Nanobody designs against a HicB family antitoxin

The target was a type II toxin-antitoxin system HicB family antitoxin from Sphingomonadales.

Target sequence: MLSYALRLSGRYDGMVIATIPDVPEARAIGRDDQEACEQALCALEAVLETYQAEGRAFPEPRATGSLTVTTTKYVTLAEA

Starting nanobody (VHH), numbered sequentially along the chain: QVQLQESGGGLVQAGGSLRLSCAASGSISGIFLMGWYRQAPGKEREQVAGIFSRGSIDYADSVKGRFTISRDNDTVYLQMNSLKPEDTAVYYCAADLPDPGNRRILTEYWGQGTQVTVSS

All structures and binding effects here are computed estimates that experiments would have to confirm.

Design 1 made the binder mutation I57→T in CDR2. On this prediction, it would bind more weakly than its parent, the starting nanobody. I57 had no consistent contact with the target, and the mutant could not be placed reliably, so contacts did not explain the loss.

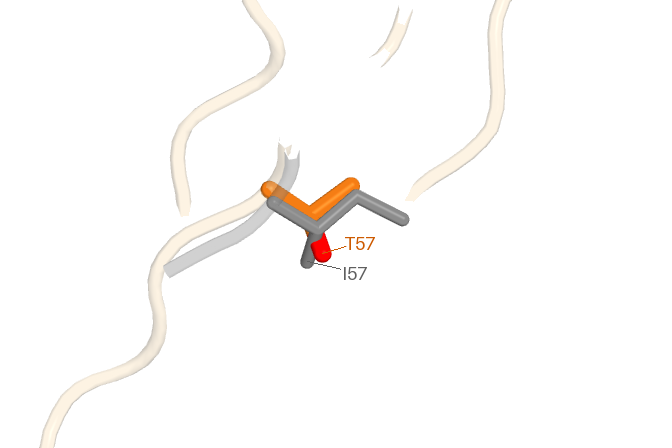
I57→T, with the old side chain gray, the new one orange, and no target residue (otherwise blue) near enough to draw. In every panel, a dashed line is a polar contact in that particular model; only those that persist from model to model count as bonds in the text.

Design 2 swapped in R104→G in CDR3, which was predicted to leave a much weaker binder. R104 had made a backbone-to-backbone hydrogen bond with target I29, lain against I29, E35 and Q39, and formed a salt bridge with E35. The mutant had no dependable binding pose, plausibly because glycine removed that packing and loosened the loop.

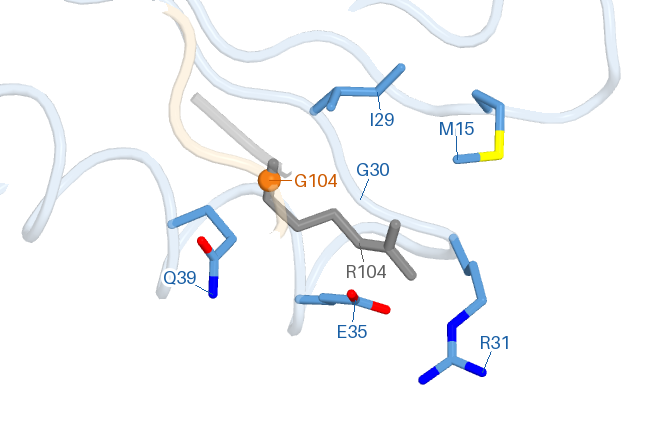
R104→G with target M15, I29, R31, E35 and Q39.

Design 3, the I105→Q variant, was expected to bind far less tightly than the parent. I105 in CDR3 had rested on C42 and A43 in a target helix, whereas the glutamine complex was uncertain. That small, largely nonpolar patch probably offered little to compensate for burying an amide.

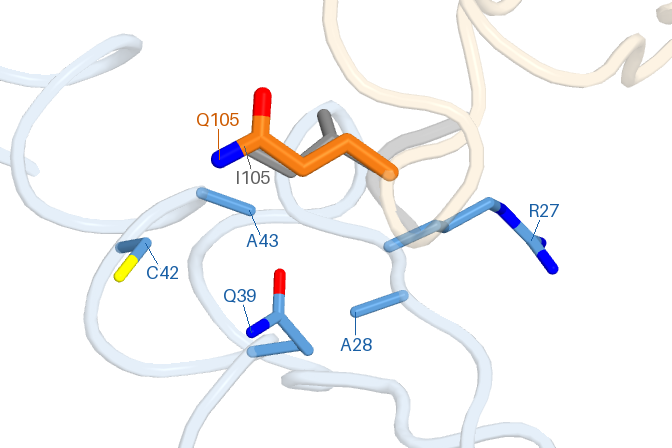
I105→Q with target R27, A28, Q39, C42 and A43.

Design 4 carried R104→S, which by this prediction would weaken binding. Serine kept the backbone bond to target I29 and still touched Q39, but lost the packing against I29 and E35 along with the salt bridge. Backbone pairing apparently needed support from a longer side chain.

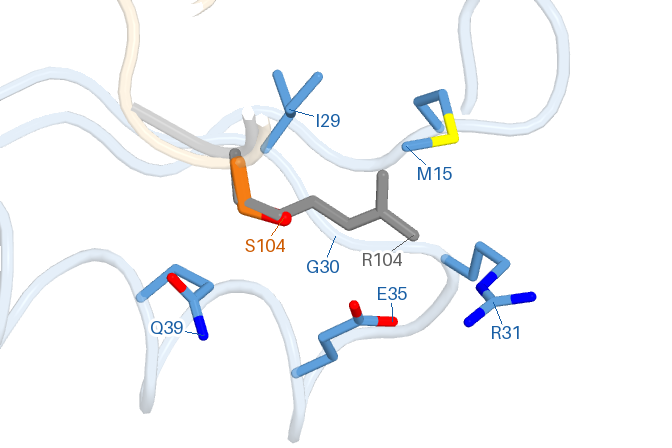
R104→S with target M15, I29, R31, E35 and Q39.

Design 5 swapped in R54→K in CDR2, giving a stronger predicted binder that became the parent. Like arginine, lysine lay against target D13 and hydrogen-bonded to it through the backbone. Both kept a positive charge near this acidic loop residue, and the unchanged contacts did not account for the gain.

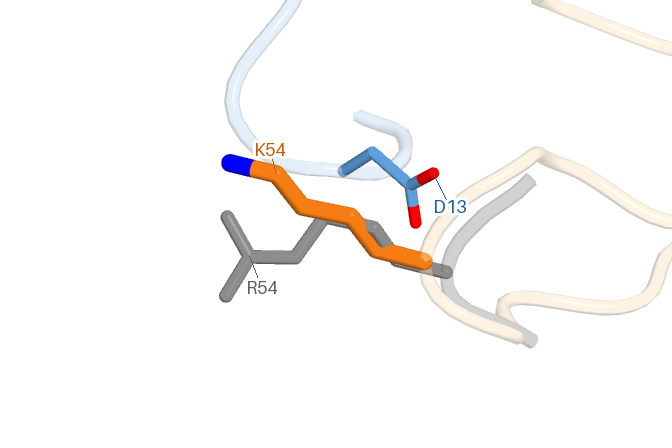
R54→K with target D13.

Design 6, the F52→R variant, was expected to bind much less tightly than the new parent. The F52 ring in CDR2 had covered target Y12, D13 and I17, and no reliable complex emerged with arginine. Despite the nearby acid, this site seemed to prefer a nonpolar ring to a flexible, charged chain.

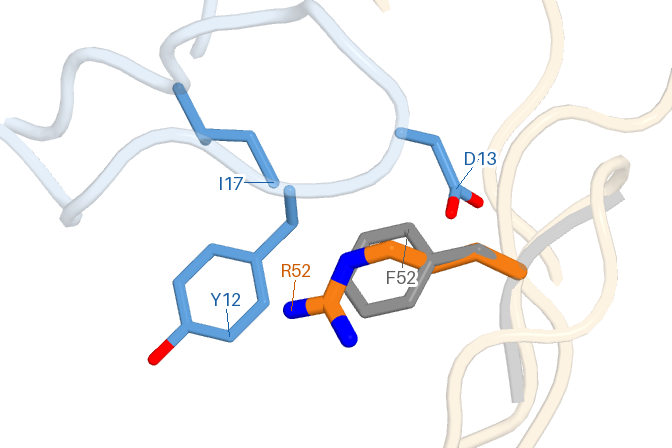
F52→R with target Y12, D13 and I17.

Design 7 carried L106→E in CDR3. On this prediction, binding would be far weaker. L106 had paired its backbone with target R27 and nestled against R27 and I29, while the mutant's placement was unresolved. Glutamate might have complemented the arginine's charge, but putting a carboxylate against I29 probably cost more.

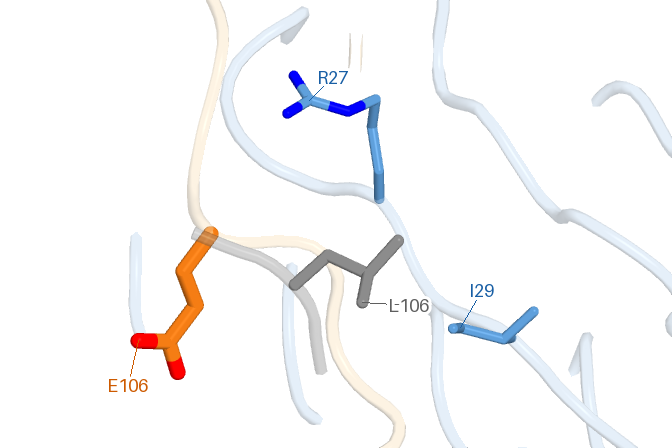
L106→E with target R27 and I29.

Design 8 swapped in E108→Q in CDR3, which left a stronger binder in the model and was carried forward with K54. Glutamine stayed against target R27 but gave up the salt bridge, and binder R104 lost a contact with target M15. These losses did not explain the gain. Binder D96 had paired with R27 from the start, so another acid there may have been dispensable.

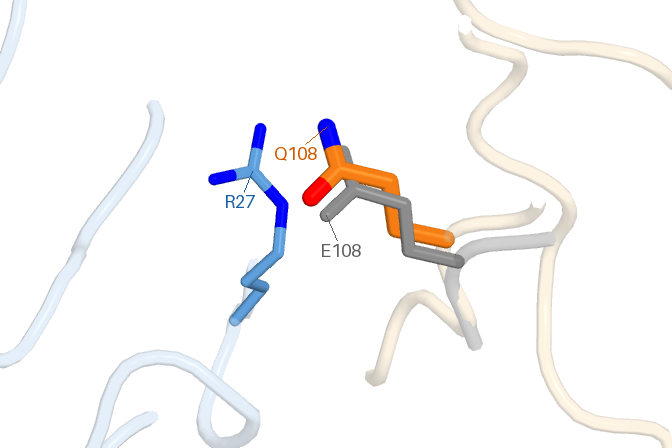
E108→Q with target R27.

Design 9, combining F32→W, F52→E and L106→F, was expected to bind far less tightly than the parent. F32 in CDR1 had contacted target M15, I17 and I29, while binder F52 had covered target Y12, D13 and I17, and binder L106 had met target R27 and I29. The mutant could not be positioned with confidence. Larger rings may have crowded the interface, or glutamate may have repelled D13, but no single mutation could be blamed.

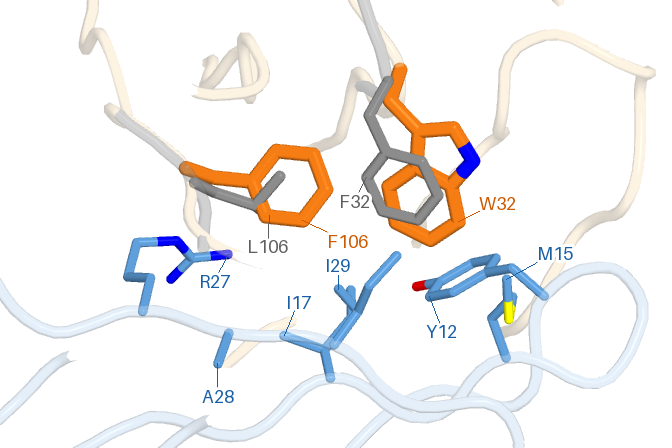
L106→F and F32→W with target Y12, M15, I17, R27 and I29.

Design 10 carried R104→T, which as computed would make binding much weaker. Threonine retained the backbone bond to target I29 and the contact with Q39, even adding a hydrogen bond to Q39. Like serine, it lost the I29 and E35 packing and the salt bridge, again suggesting that reach mattered. The contacts did not show why its penalty was larger than serine's.

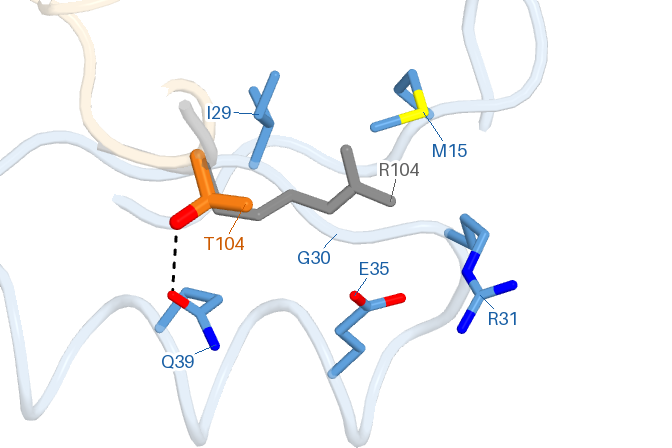
R104→T with target M15, I29, R31, E35 and Q39.

Design 11 swapped in I57→V, predicted to leave about as good a binder, and the parent was retained. Both branched, nonpolar side chains only grazed target Y12. Neighbouring binder S56 lost its backbone-mediated hydrogen bonds with target D13, at no evident cost.

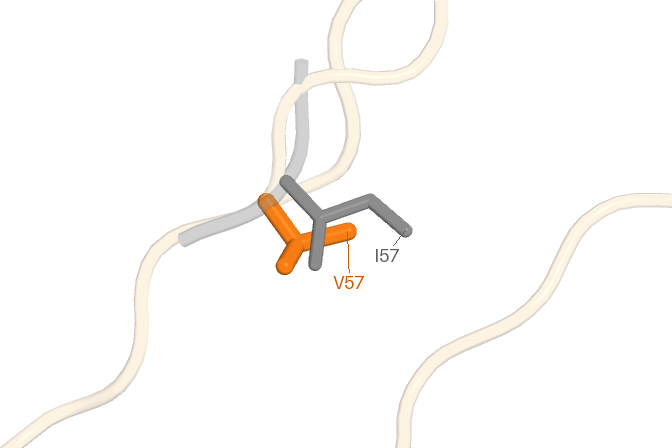
I57→V, with no target residue near enough to draw.

Design 12, combining I28→T, P98→K and R104→Y, was expected to bind more tightly than the parent and replaced it. Position 28 in CDR1 had no lasting target contact before or after. In CDR3, K98 brushed target I29, where proline had made no steady contact.

Y104 preserved the backbone bond to target I29 and the packing against I29, E35 and Q39. It gave up the E35 salt bridge but also removed a positive charge from beside target R31. A large neutral ring could have supplied arginine's reach without that repulsion, although the gain could not be assigned to any one mutation.

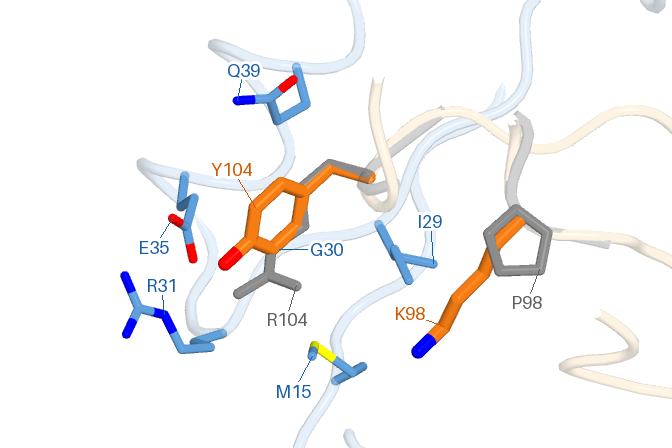
R104→Y and P98→K with target M15, I29, R31, E35 and Q39.

Design 13 carried D58→S in CDR2. On this prediction, binding would be little different, and the parent kept D58. Serine still lay against target Y12 but lacked aspartate's hydrogen bond to it, suggesting that this bond contributed little overall.

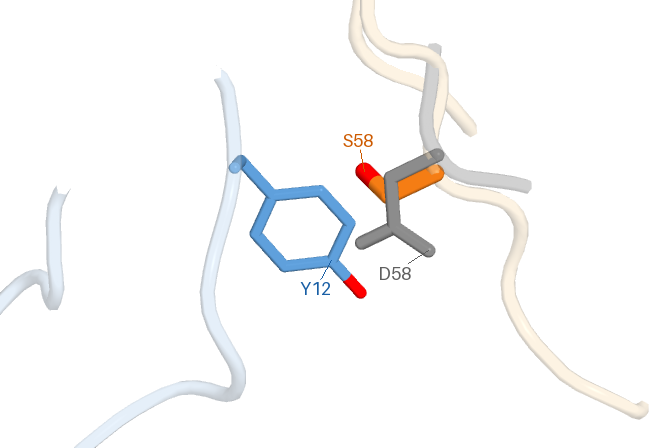
D58→S with target Y12.

Design 14 swapped I57→T into the current parent, again leaving a weaker predicted binder. Both residues made only glancing contact with target Y12, and binder S56 lost its backbone-mediated bonds with target D13. Valine had shed the same bonds without penalty, so their loss was an insufficient explanation. A nonpolar side chain here may instead have supported the nanobody's own structure.

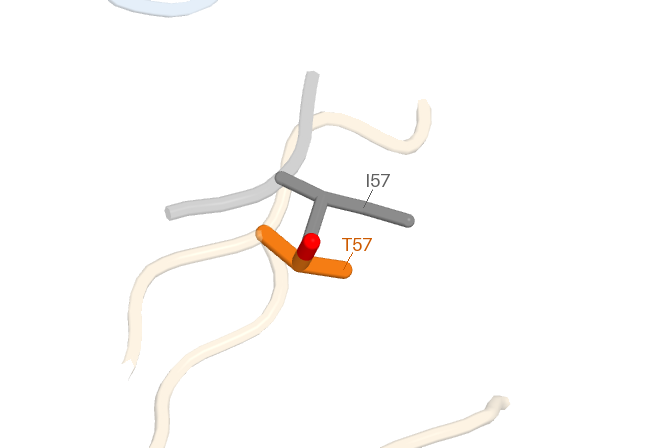
I57→T, with no target residue within drawing distance.

Design 15, the G55→S variant, was expected to bind far less tightly than the parent. Glycine's faint contact with target D13 disappeared, binder S53 and K54 lost their backbone hydrogen bonds to D13, and K54 no longer rested against it. A new contact between binder Y104 and target M15 did not compensate. Glycine allows backbone angles that other residues disfavor, and probably let CDR2 turn around D13.

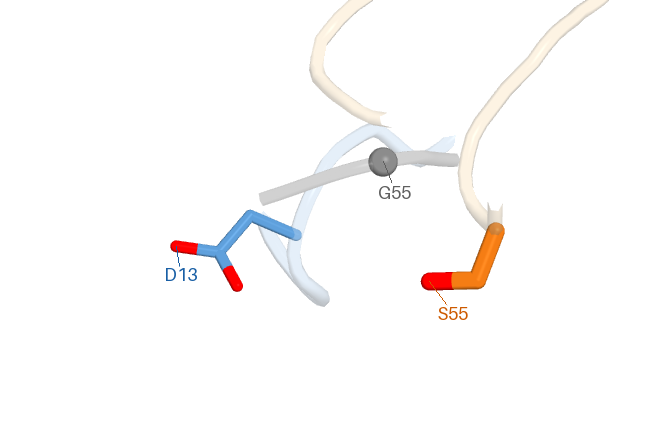
G55→S with target D13.

Design 16 combined I57→T, Y104→T and L106→Y, which on this prediction would make binding much weaker. In the parent, I57 had skimmed target Y12, while Y104 and L106 had paired with the backbone of target I29 and R27 and packed around them. The mutant gave no trustworthy pose. Each threonine had been unfavorable alone in earlier designs, so the effect of L106→Y remained unknown.

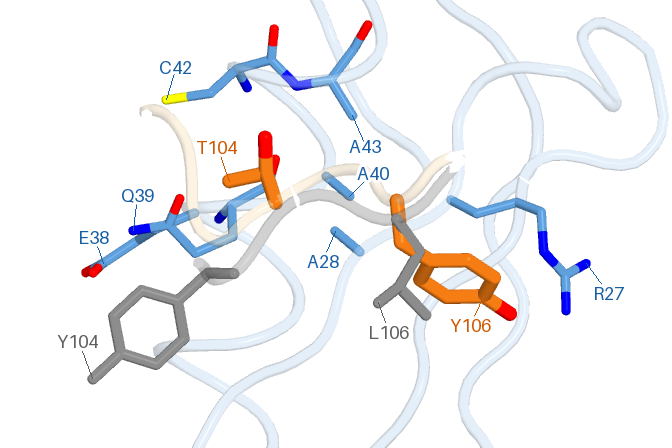
Y104→T and L106→Y laid onto the parent's pose, with target R27, A28, E38, Q39, C42 and A43.

Design 12 was the best overall, carrying I28→T, R54→K, P98→K, R104→Y and E108→Q. It was predicted to bind far better than the starting nanobody, and its interface was modelled with confidence.

Final sequence: QVQLQESGGGLVQAGGSLRLSCAASGSTSGIFLMGWYRQAPGKEREQVAGIFSKGSIDYADSVKGRFTISRDNDTVYLQMNSLKPEDTAVYYCAADLKDPGNRYILTQYWGQGTQVTVSS

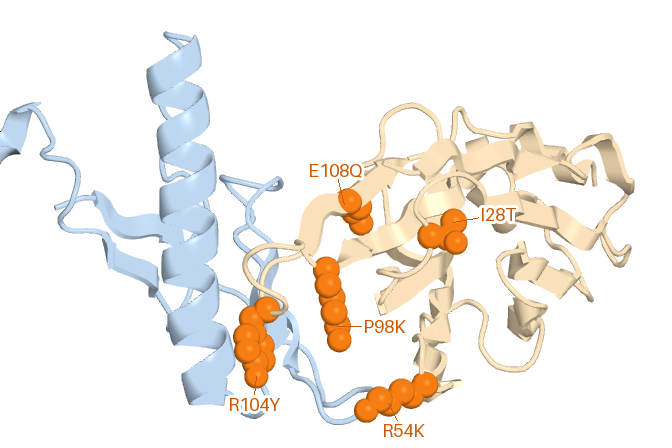
The whole final complex, with the target pale blue, the binder pale orange and side chains that differ from the start as orange spheres.

The predictions favored a CDR3 that paired its backbone with the target strand at R27 and I29, through binder positions 106 and 104. Position 104 did best with a large side chain reaching target I29, E35 and Q39, either arginine or the tyrosine of the final design. Nonpolar binder residues suited the surrounding surface: I105 on target C42 and A43, L106 on target R27 and I29, and F52 on target Y12 and I17. Binder F32 covered target M15, I17 and I29, though it was never mutated alone.

Around target D13, the models favored a CDR2 turn with hydrogen bonds from S53, K54 and S56, and glycine at 55. Beside target R27, they preferred neutral glutamine to glutamate at binder position 108. The binder's D96 salt bridge to target R27 and its N102 hydrogen bond to target Q39 persisted but went untested, while valine at binder position 57 and serine at 58 were tolerated. The predictions argued against small residues at 104, polar or charged replacements at 52, 105 and 106, threonine at 57, and giving up the glycine at 55.